Engineer: The target is a DUF3906 family protein from Bacillales, possibly a single domain of it: MSKQEELFLYRVQVKEETKGTMYIVVLAPSDEKAFAFAEQELERHMIVTPKVKEWLLLEKRRVHSGSGYVIDPTETE

The starting nanobody, numbered sequentially along its chain, is: QVQLQESGGGSVQAGGSLKLSCAASGRLSSNRAMGWFRQAPGQDREFVATITWSGTRFYADSVKGRFTISRDNAKNTGYLQMNSLKPEDTAVYYCAARPWDGDPDSPEDDYWGQGTQVTVSS

In silico complex, binder last:
Amino acid sequence: MSKQEELFLYRVQVKEETKGTMYIVVLAPSDEKAFAFAEQELERHMIVTPKVKEWLLLEKRRVHSGSGYVIDPTETE
Amino acid sequence: QVQLQESGGGSVQAGGSLKLSCAASGRLSSNRAMGWFRQAPGQDREFVATITWSGTRFYADSVKGRFTISRDNAKNTGYLQMNSLKPEDTAVYYCAARPWDGDPDSPEDDYWGQGTQVTVSS
């Protein structure tokens, strides 16, 4: 194990049957942990078990001072 | 210790299809997701898709609608169906079987295959 664990900022998209499209941001050292954390965050957010068949990884960024992203709901790409 | 072996790579023209397979040498535990990653020359390894034991699928936005990940838990084998291939999909594709838990300190090892070349010509 290295002296310093590297973290990444992940942004994922999910379509849940009842709530529709949601976006989840997590910090994690790897892709698989990020997906597991995102599932946990969605479960924590919802009173009932979420019903989701697939997720999209939209963005992964290294974390350092000044890391961040803009959420622009008018962007259509 | 489990070993992963990819197969199904090769050369195709743009618009073509390939199906990749990843066979594990032994039984994978139910806490492991099977995933595909790719690396083009001079670039970092890029996430492509992951499927959990229970069948929940995760995709990179760049492959949504063109690639389908699946797995057969009884055979310890994962699959990546790649349709509508583009020259930008050219890369070495790696299979991985990695722990799927919420524990950031999980001690379990990642398993990785050796990679299979996919080349898409225009």

Analyst: All structures and outcomes here are computer predictions, and none has been confirmed by experiment.

Engineer: What does W100I/G102V do in CDR3?

Analyst: Computed binding goes down. In the starting design, W100 lies against E32, F35, A36 and E39 on a target helix and hydrogen-bonds to E39, while G102 only grazes that helix. Isoleucine is smaller and lacks that hydrogen-bond donor, but the variant has no reliable pose, so the cause is uncertain.

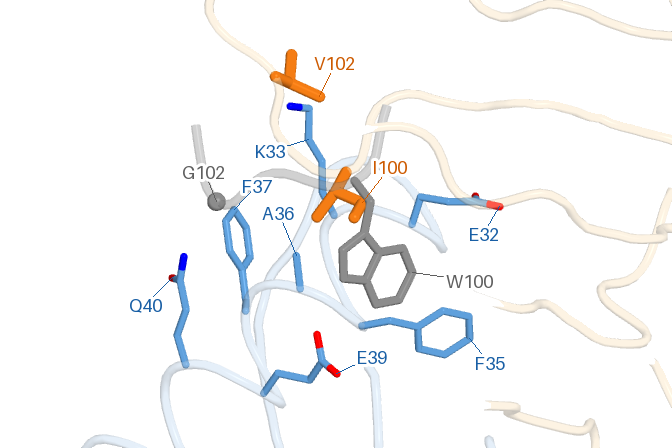
W100I/G102V overlaid on the parent's pose near target F35, A36, F37 and E39, with old side chains gray, new ones orange and target residues blue. Only one of the repeated predictions is pictured each time, with dashes for its possible hydrogen bonds; the text follows the consensus of the predictions, so the two can differ.

Engineer: And R57L/W100I, which pairs that isoleucine with a CDR2 edit?

Analyst: Computed binding falls, and the nanobody cannot be placed with confidence. Binder R57 normally forms backbone hydrogen bonds with K53 and W55 along a target strand. Leucine could in principle keep those, so they don't explain the result.

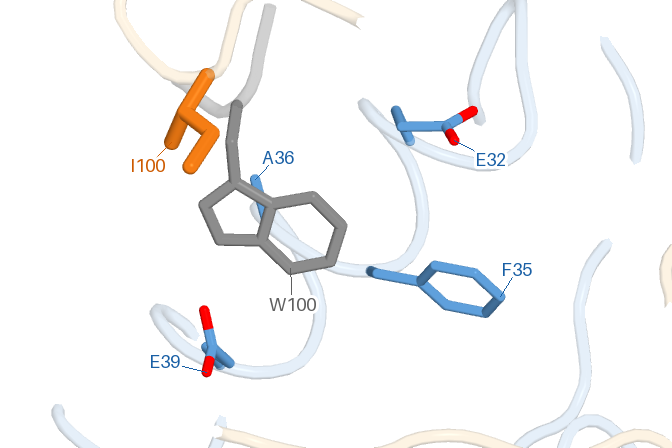
W100I overlaid on the parent's pose, with target E32, F35, A36 and E39.

Engineer: How does R57Q/G102F fare?

Analyst: Down goes computed binding, again without a dependable pose. Glutamine removes a positive charge near the target's acidic E54, and phenylalanine adds a large ring where glycine sits close to the helix. Either might contribute. The starting design remains the parent sequence.

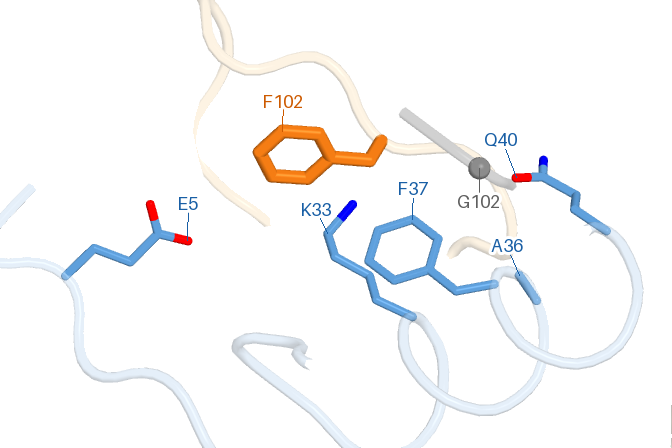
G102F overlaid on the parent's pose, near target K33, A36, F37 and Q40.

Engineer: What about T52K/Y59K, both in CDR2?

Analyst: Computed binding goes up sharply, and this becomes the parent sequence. T52 has no steady contact, whereas K52 forms a salt bridge with target E39. K59 keeps the tyrosine's backbone bonds to target W55 and L57, and adds a salt bridge to E54 and packing on L56. Binder R57 also pairs with E54, though D101 and D103 lose their bonds to target K33. Positive charges probably suit this acidic surface, but the lysines share the credit.

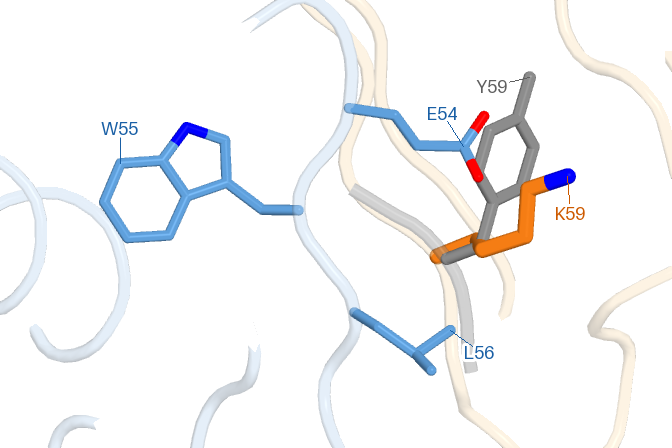
Y59K beside target E54, W55 and L56.

Engineer: What happens with T50F/K59Y, also in CDR2?

Analyst: There is a large drop in computed binding. T50 packs against target F35, but the bulkier phenylalanine loses that contact and merely brushes E32. Restoring tyrosine at 59 keeps the backbone pairing while giving up the salt bridge to target E54 and the packing on L56. Both changes could matter.

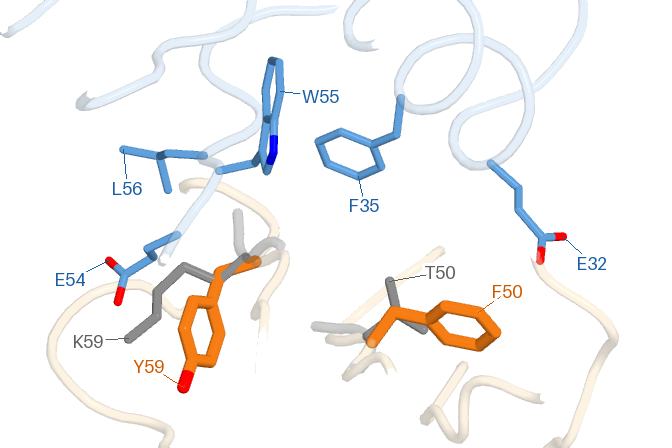
T50F/K59Y with target E32, F35, E54, W55 and L56.

Engineer: How about T56I in CDR2 with G102V?

Analyst: Computed binding rises, so both edits enter the parent sequence. Like the threonine, I56 only skims target V52, K53 and W55, and now E39 too. V102 packs on target A36 and F37, a hydrophobic patch that glycine cannot cover. Binder K52 also settles against E39, and D103 regains its backbone bond to K33. The valine's packing is a plausible cause, though it isn't isolated.

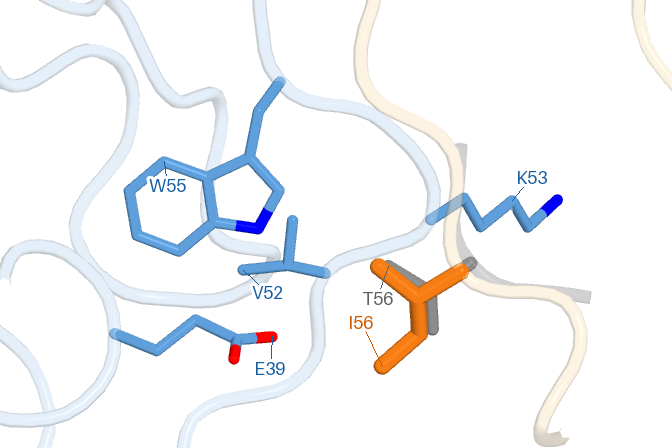
T56I near target E39, V52, K53 and W55.

Engineer: What does K59F/D103W give?

Analyst: Computed binding stays about level, and the parent sequence stands. F59 keeps the backbone pairing but loses the salt bridge to target E54, which the binder's framework K64 picks up, perhaps compensating. In CDR3, W103 bonds to target K33 through its backbone just as the aspartate does.

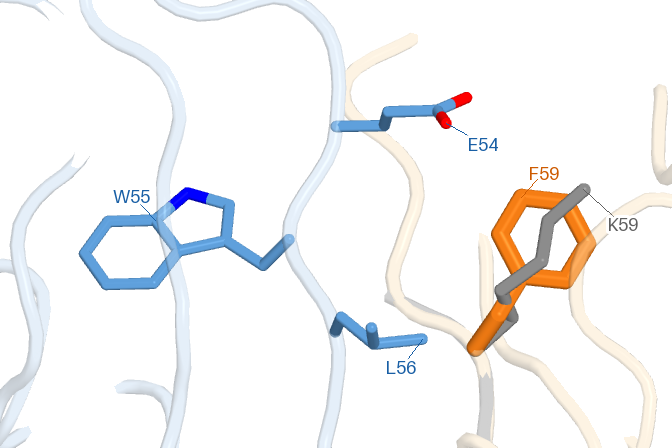
K59F beside target E54, W55 and L56.

Engineer: And K52F/R57A?

Analyst: Computed binding goes down steeply, and no trustworthy pose emerges. These CDR2 edits remove the charges that pair with target E39 and E54. That likely costs the binder its electrostatic match to the surface, though the two losses can't be weighed separately.

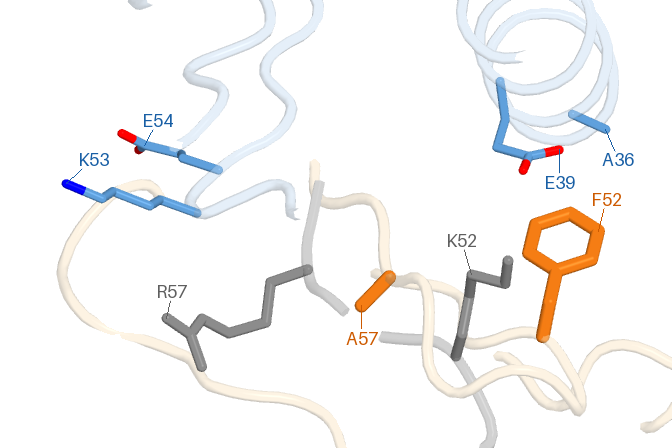
K52F/R57A with target A36, E39, K53 and E54.

Engineer: What if the edits are T50K/K52N?

Analyst: They send computed binding far down and leave the placement unresolved. Asparagine is short and neutral, so it cannot replace the salt bridge from K52 to target E39. Lysine at 50 puts a long, charged chain where threonine rests on target F35. A positive charge apparently needs the right location.

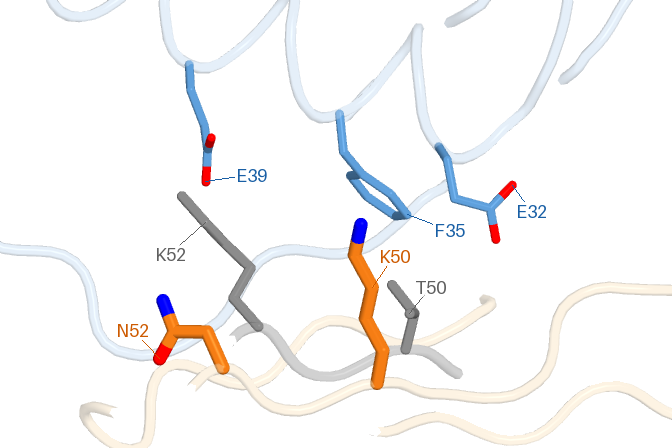
T50K/K52N near target E32, F35 and E39.

Engineer: How does K59Q/D103P compare?

Analyst: Computed binding is lower. Q59 keeps the strand pairing but trades the salt bridge to target E54 for a hydrogen bond. P103 loses the backbone bond to target K33, as does binder D101, which bonds to Q40 instead, and V102 comes off A36 and F37. Proline lacks a backbone NH and restricts the chain, so it may be reshaping CDR3.

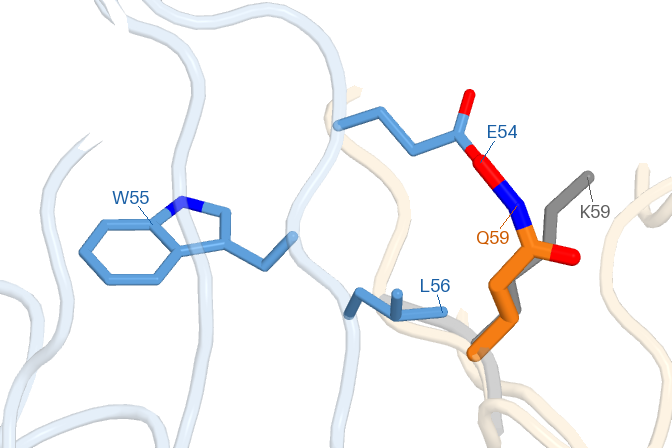
K59Q beside target E54, W55 and L56.

Engineer: What about T50L/F58V in CDR2?

Analyst: Computed binding drops a long way. L50 still touches target F35. The F58 ring spans target F35, E39 and W55, bridging helix and strand, but valine no longer reaches E39. Binder K52, W100 and D101 also lose contacts with the helix, suggesting that this side of the interface loosens.

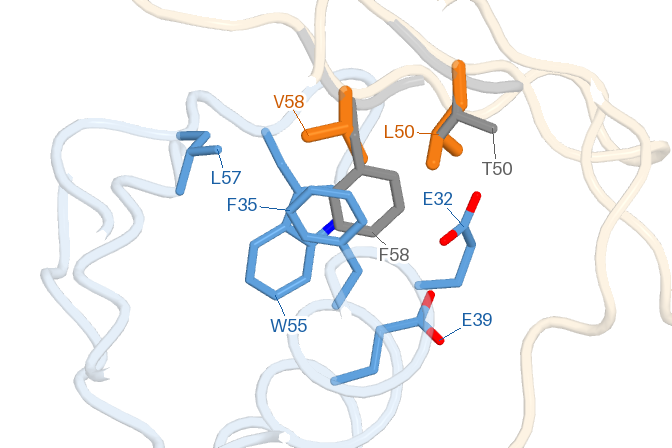
T50L/F58V with target E32, F35, E39, W55 and L57.

Engineer: What does W100I/D103L do?

Analyst: Computed binding goes up, making this the parent sequence. I100 keeps the packing on target E32 and F35 but gives up A36 and E39. L103 retains the backbone bond to K33. Binder D105 gains a salt bridge with K33, and R57 packs on E54. W100I appears in earlier losing variants, once with G102V, so its effect may depend on context: K52 now engages E39, perhaps making the tryptophan's hydrogen bond dispensable.

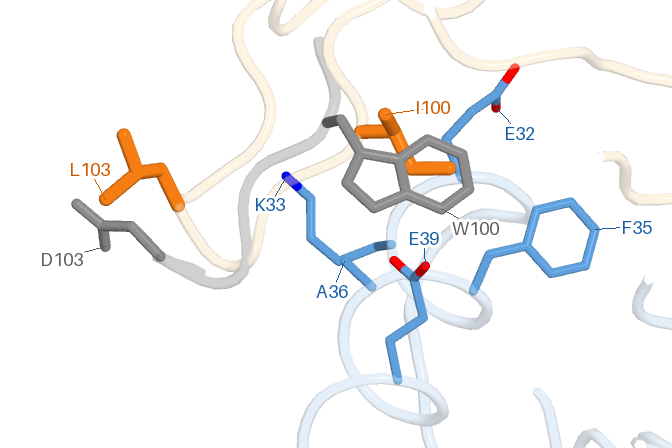
W100I/D103L with target E32, K33, F35, A36 and E39.

Engineer: And R57Y/F58D?

Analyst: A steep fall in computed binding follows, with no credible pose. The binder loses a positive charge beside target E54, and an aspartate replaces the ring lying on F35 and W55. A negative charge probably fits poorly on those aromatic residues, especially next to target E39.

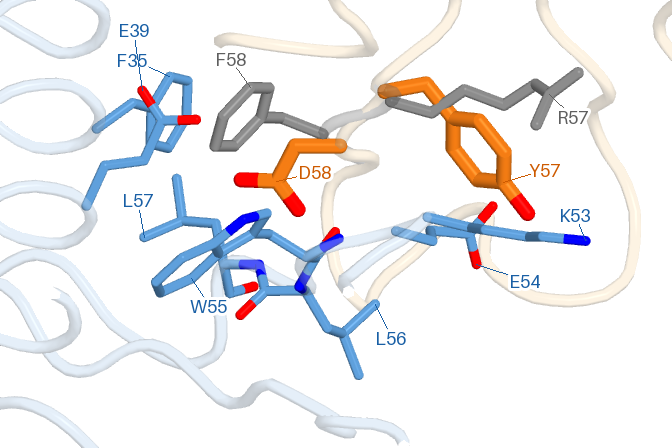
R57Y/F58D overlaid on the parent's pose, near target F35, E39, E54 and W55.

Engineer: How does R98K/D105I in CDR3 turn out?

Analyst: Computed binding goes down heavily. K98 preserves the arginine's packing and salt bridge with target E32. I105 makes no lasting contact, whereas D105, despite lying near the target's like-charged E5, hydrogen-bonds to S30 and pairs with K33. Binder F47, K52 and I100 also shed helix contacts. Losing the aspartate is the more visible change, but lysine may contribute.

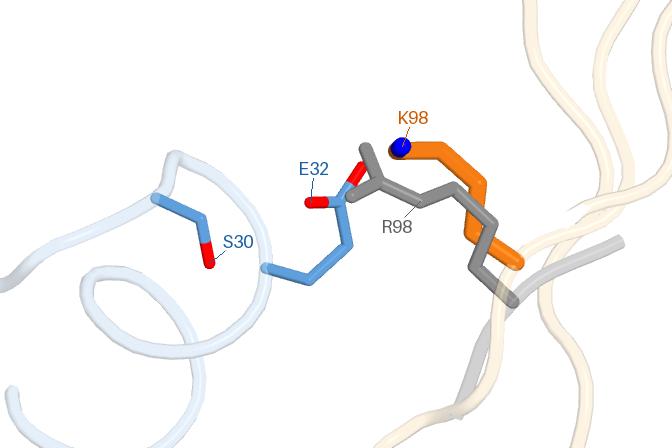
R98K with target S30 and E32.

Engineer: What about F58L/D105R?

Analyst: Computed binding is much lower. Binder L58 still packs on target F35 and W55 and reaches L56 and L57, but leaves E39, while framework F47 slips off F35. R105 finds no stable partner, and its charge could repel target K33. Touching more residues at 58 evidently doesn't offset the losses.

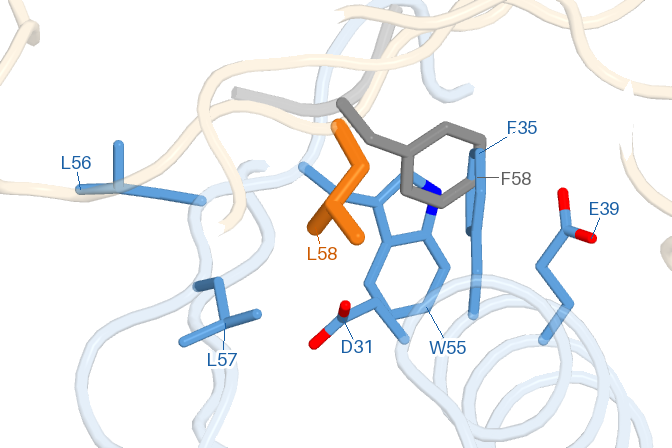
F58L among target F35, E39, W55, L56 and L57.

Engineer: And R98G/L103I?

Analyst: Computed binding plunges, and the pose becomes uncertain. Glycine removes the side chain that packs and pairs with target E32, and makes CDR3 more flexible. That seems the likelier cause, although isoleucine's branching near the backbone could disturb the bond from 103 to target K33.

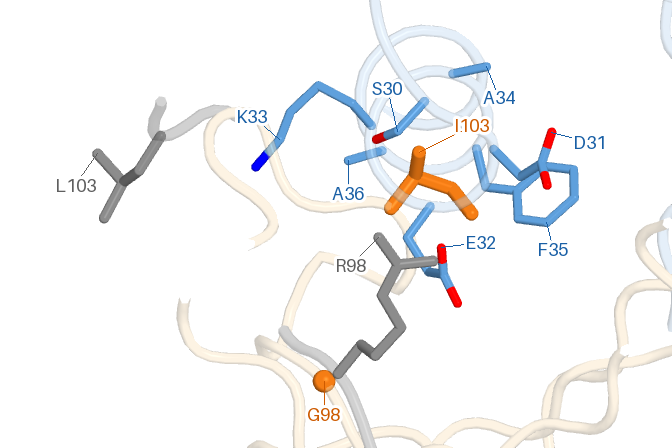
R98G/L103I overlaid on the parent's pose, near target S30, E32, K33 and F35.

Engineer: What happens with I56L/F58L?

Analyst: Computed binding goes down by a wide margin. The pose shifts, with binder L56 only grazing target F35 and E39, and binder L58 again leaving E39. F47 loses target F35, K52 stops packing on E39, and R57 loses its backbone bond to K53. Both F58L variants displace F47 from F35, which suggests the phenylalanine at 58 helps position its neighbours.

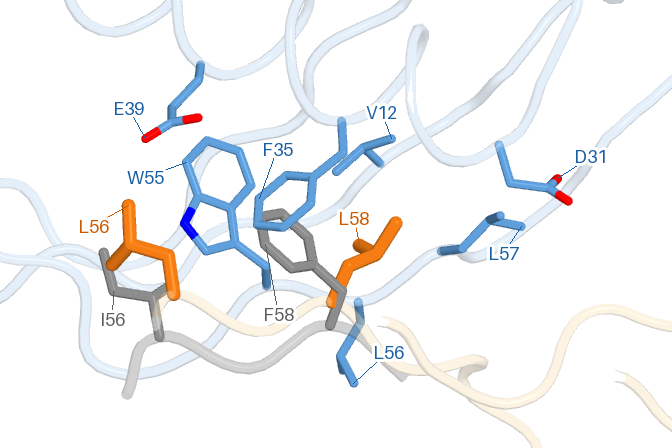
I56L/F58L with target F35, E39, W55, L56 and L57.

Engineer: How does T50V/K59P do?

Analyst: It takes computed binding far down, with no settled pose. Valine resembles threonine in shape but lacks its hydroxyl. Proline at 59 removes the charge facing target E54 and the backbone NH needed for pairing with the strand at W55 and L57, a plausible way to disrupt the interface.

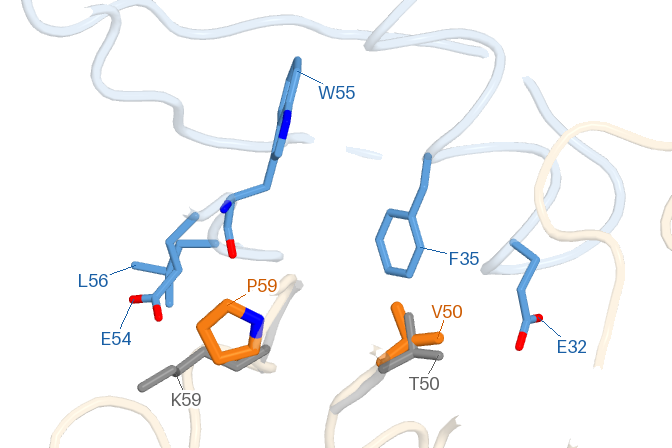
T50V/K59P overlaid on the parent's pose, near target F35, E54, W55 and L56.

Engineer: And T50V/I56R?

Analyst: Computed binding falls sharply, and the binder has no convincing placement. Arginine replaces an isoleucine that lightly touches the target and could be repelled by target K53. T50V recurs here, so the threonine's hydroxyl may matter too, but the parent's contacts don't settle it.

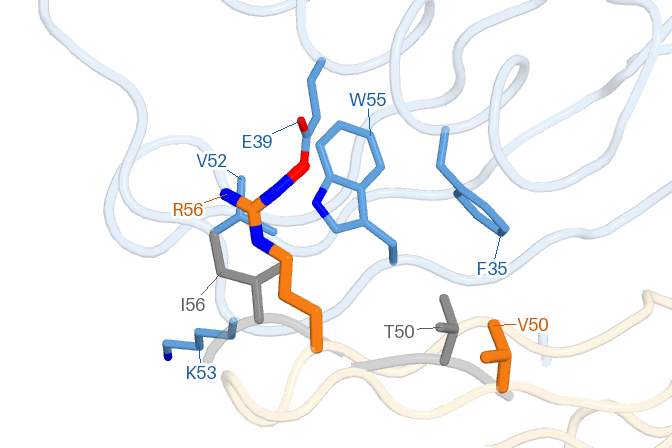
T50V/I56R with target F35, E39, V52, K53 and W55.

Engineer: Which design comes out best overall?

Analyst: The parent sequence carrying T52K/T56I/Y59K/W100I/G102V/D103L, with a confidently predicted interface and computed binding far above the start: QVQLQESGGGSVQAGGSLKLSCAASGRLSSNRAMGWFRQAPGQDREFVATIKWSGIRFKADSVKGRFTISRDNAKNTGYLQMNSLKPEDTAVYYCAARPIDVLPDSPEDDYWGQGTQVTVSS

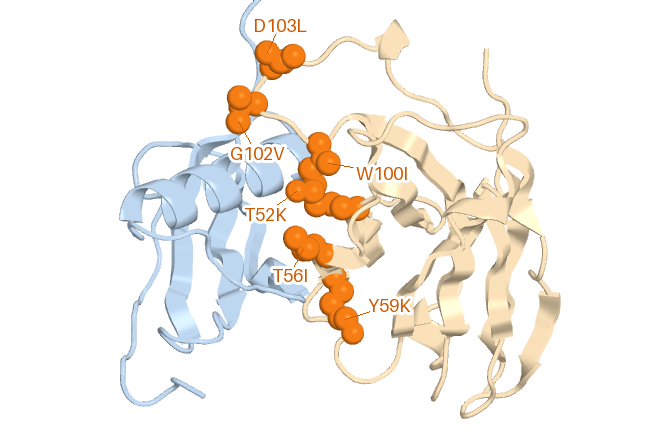
The whole final complex, with the target pale blue, the binder pale orange and side chains that differ from the start as orange spheres.

Engineer: What does this target want from a binder?

Analyst: The predictions favor a binder that pairs with its strand and covers the neighbouring helix. Binder residues 57, 59 and 61 supply backbone bonds to target K53, W55 and L57. Around target F35, the favored arrangement is aromatic F47 and F58, a small T50 and hydrophobic I100, with V102 covering target A36 and F37.

Charges are favored where they meet a partner: binder K52 with target E39, R98 with E32, K59 with E54, D101 and D105 with K33, and framework D44 with R62. Position 59 can also take phenylalanine, at least alongside D103W. Position 103 bonds through its backbone and accommodates aspartate, tryptophan or leucine, while 56 makes only light contact and carries isoleucine in the best design.

The predictions argue against proline at 59 or 103, smaller or acidic residues at 58, replacing T50, and removing the charges at 52, 57, 98 or 105. Since every variant changes two residues, these preferences are inferences from paired edits.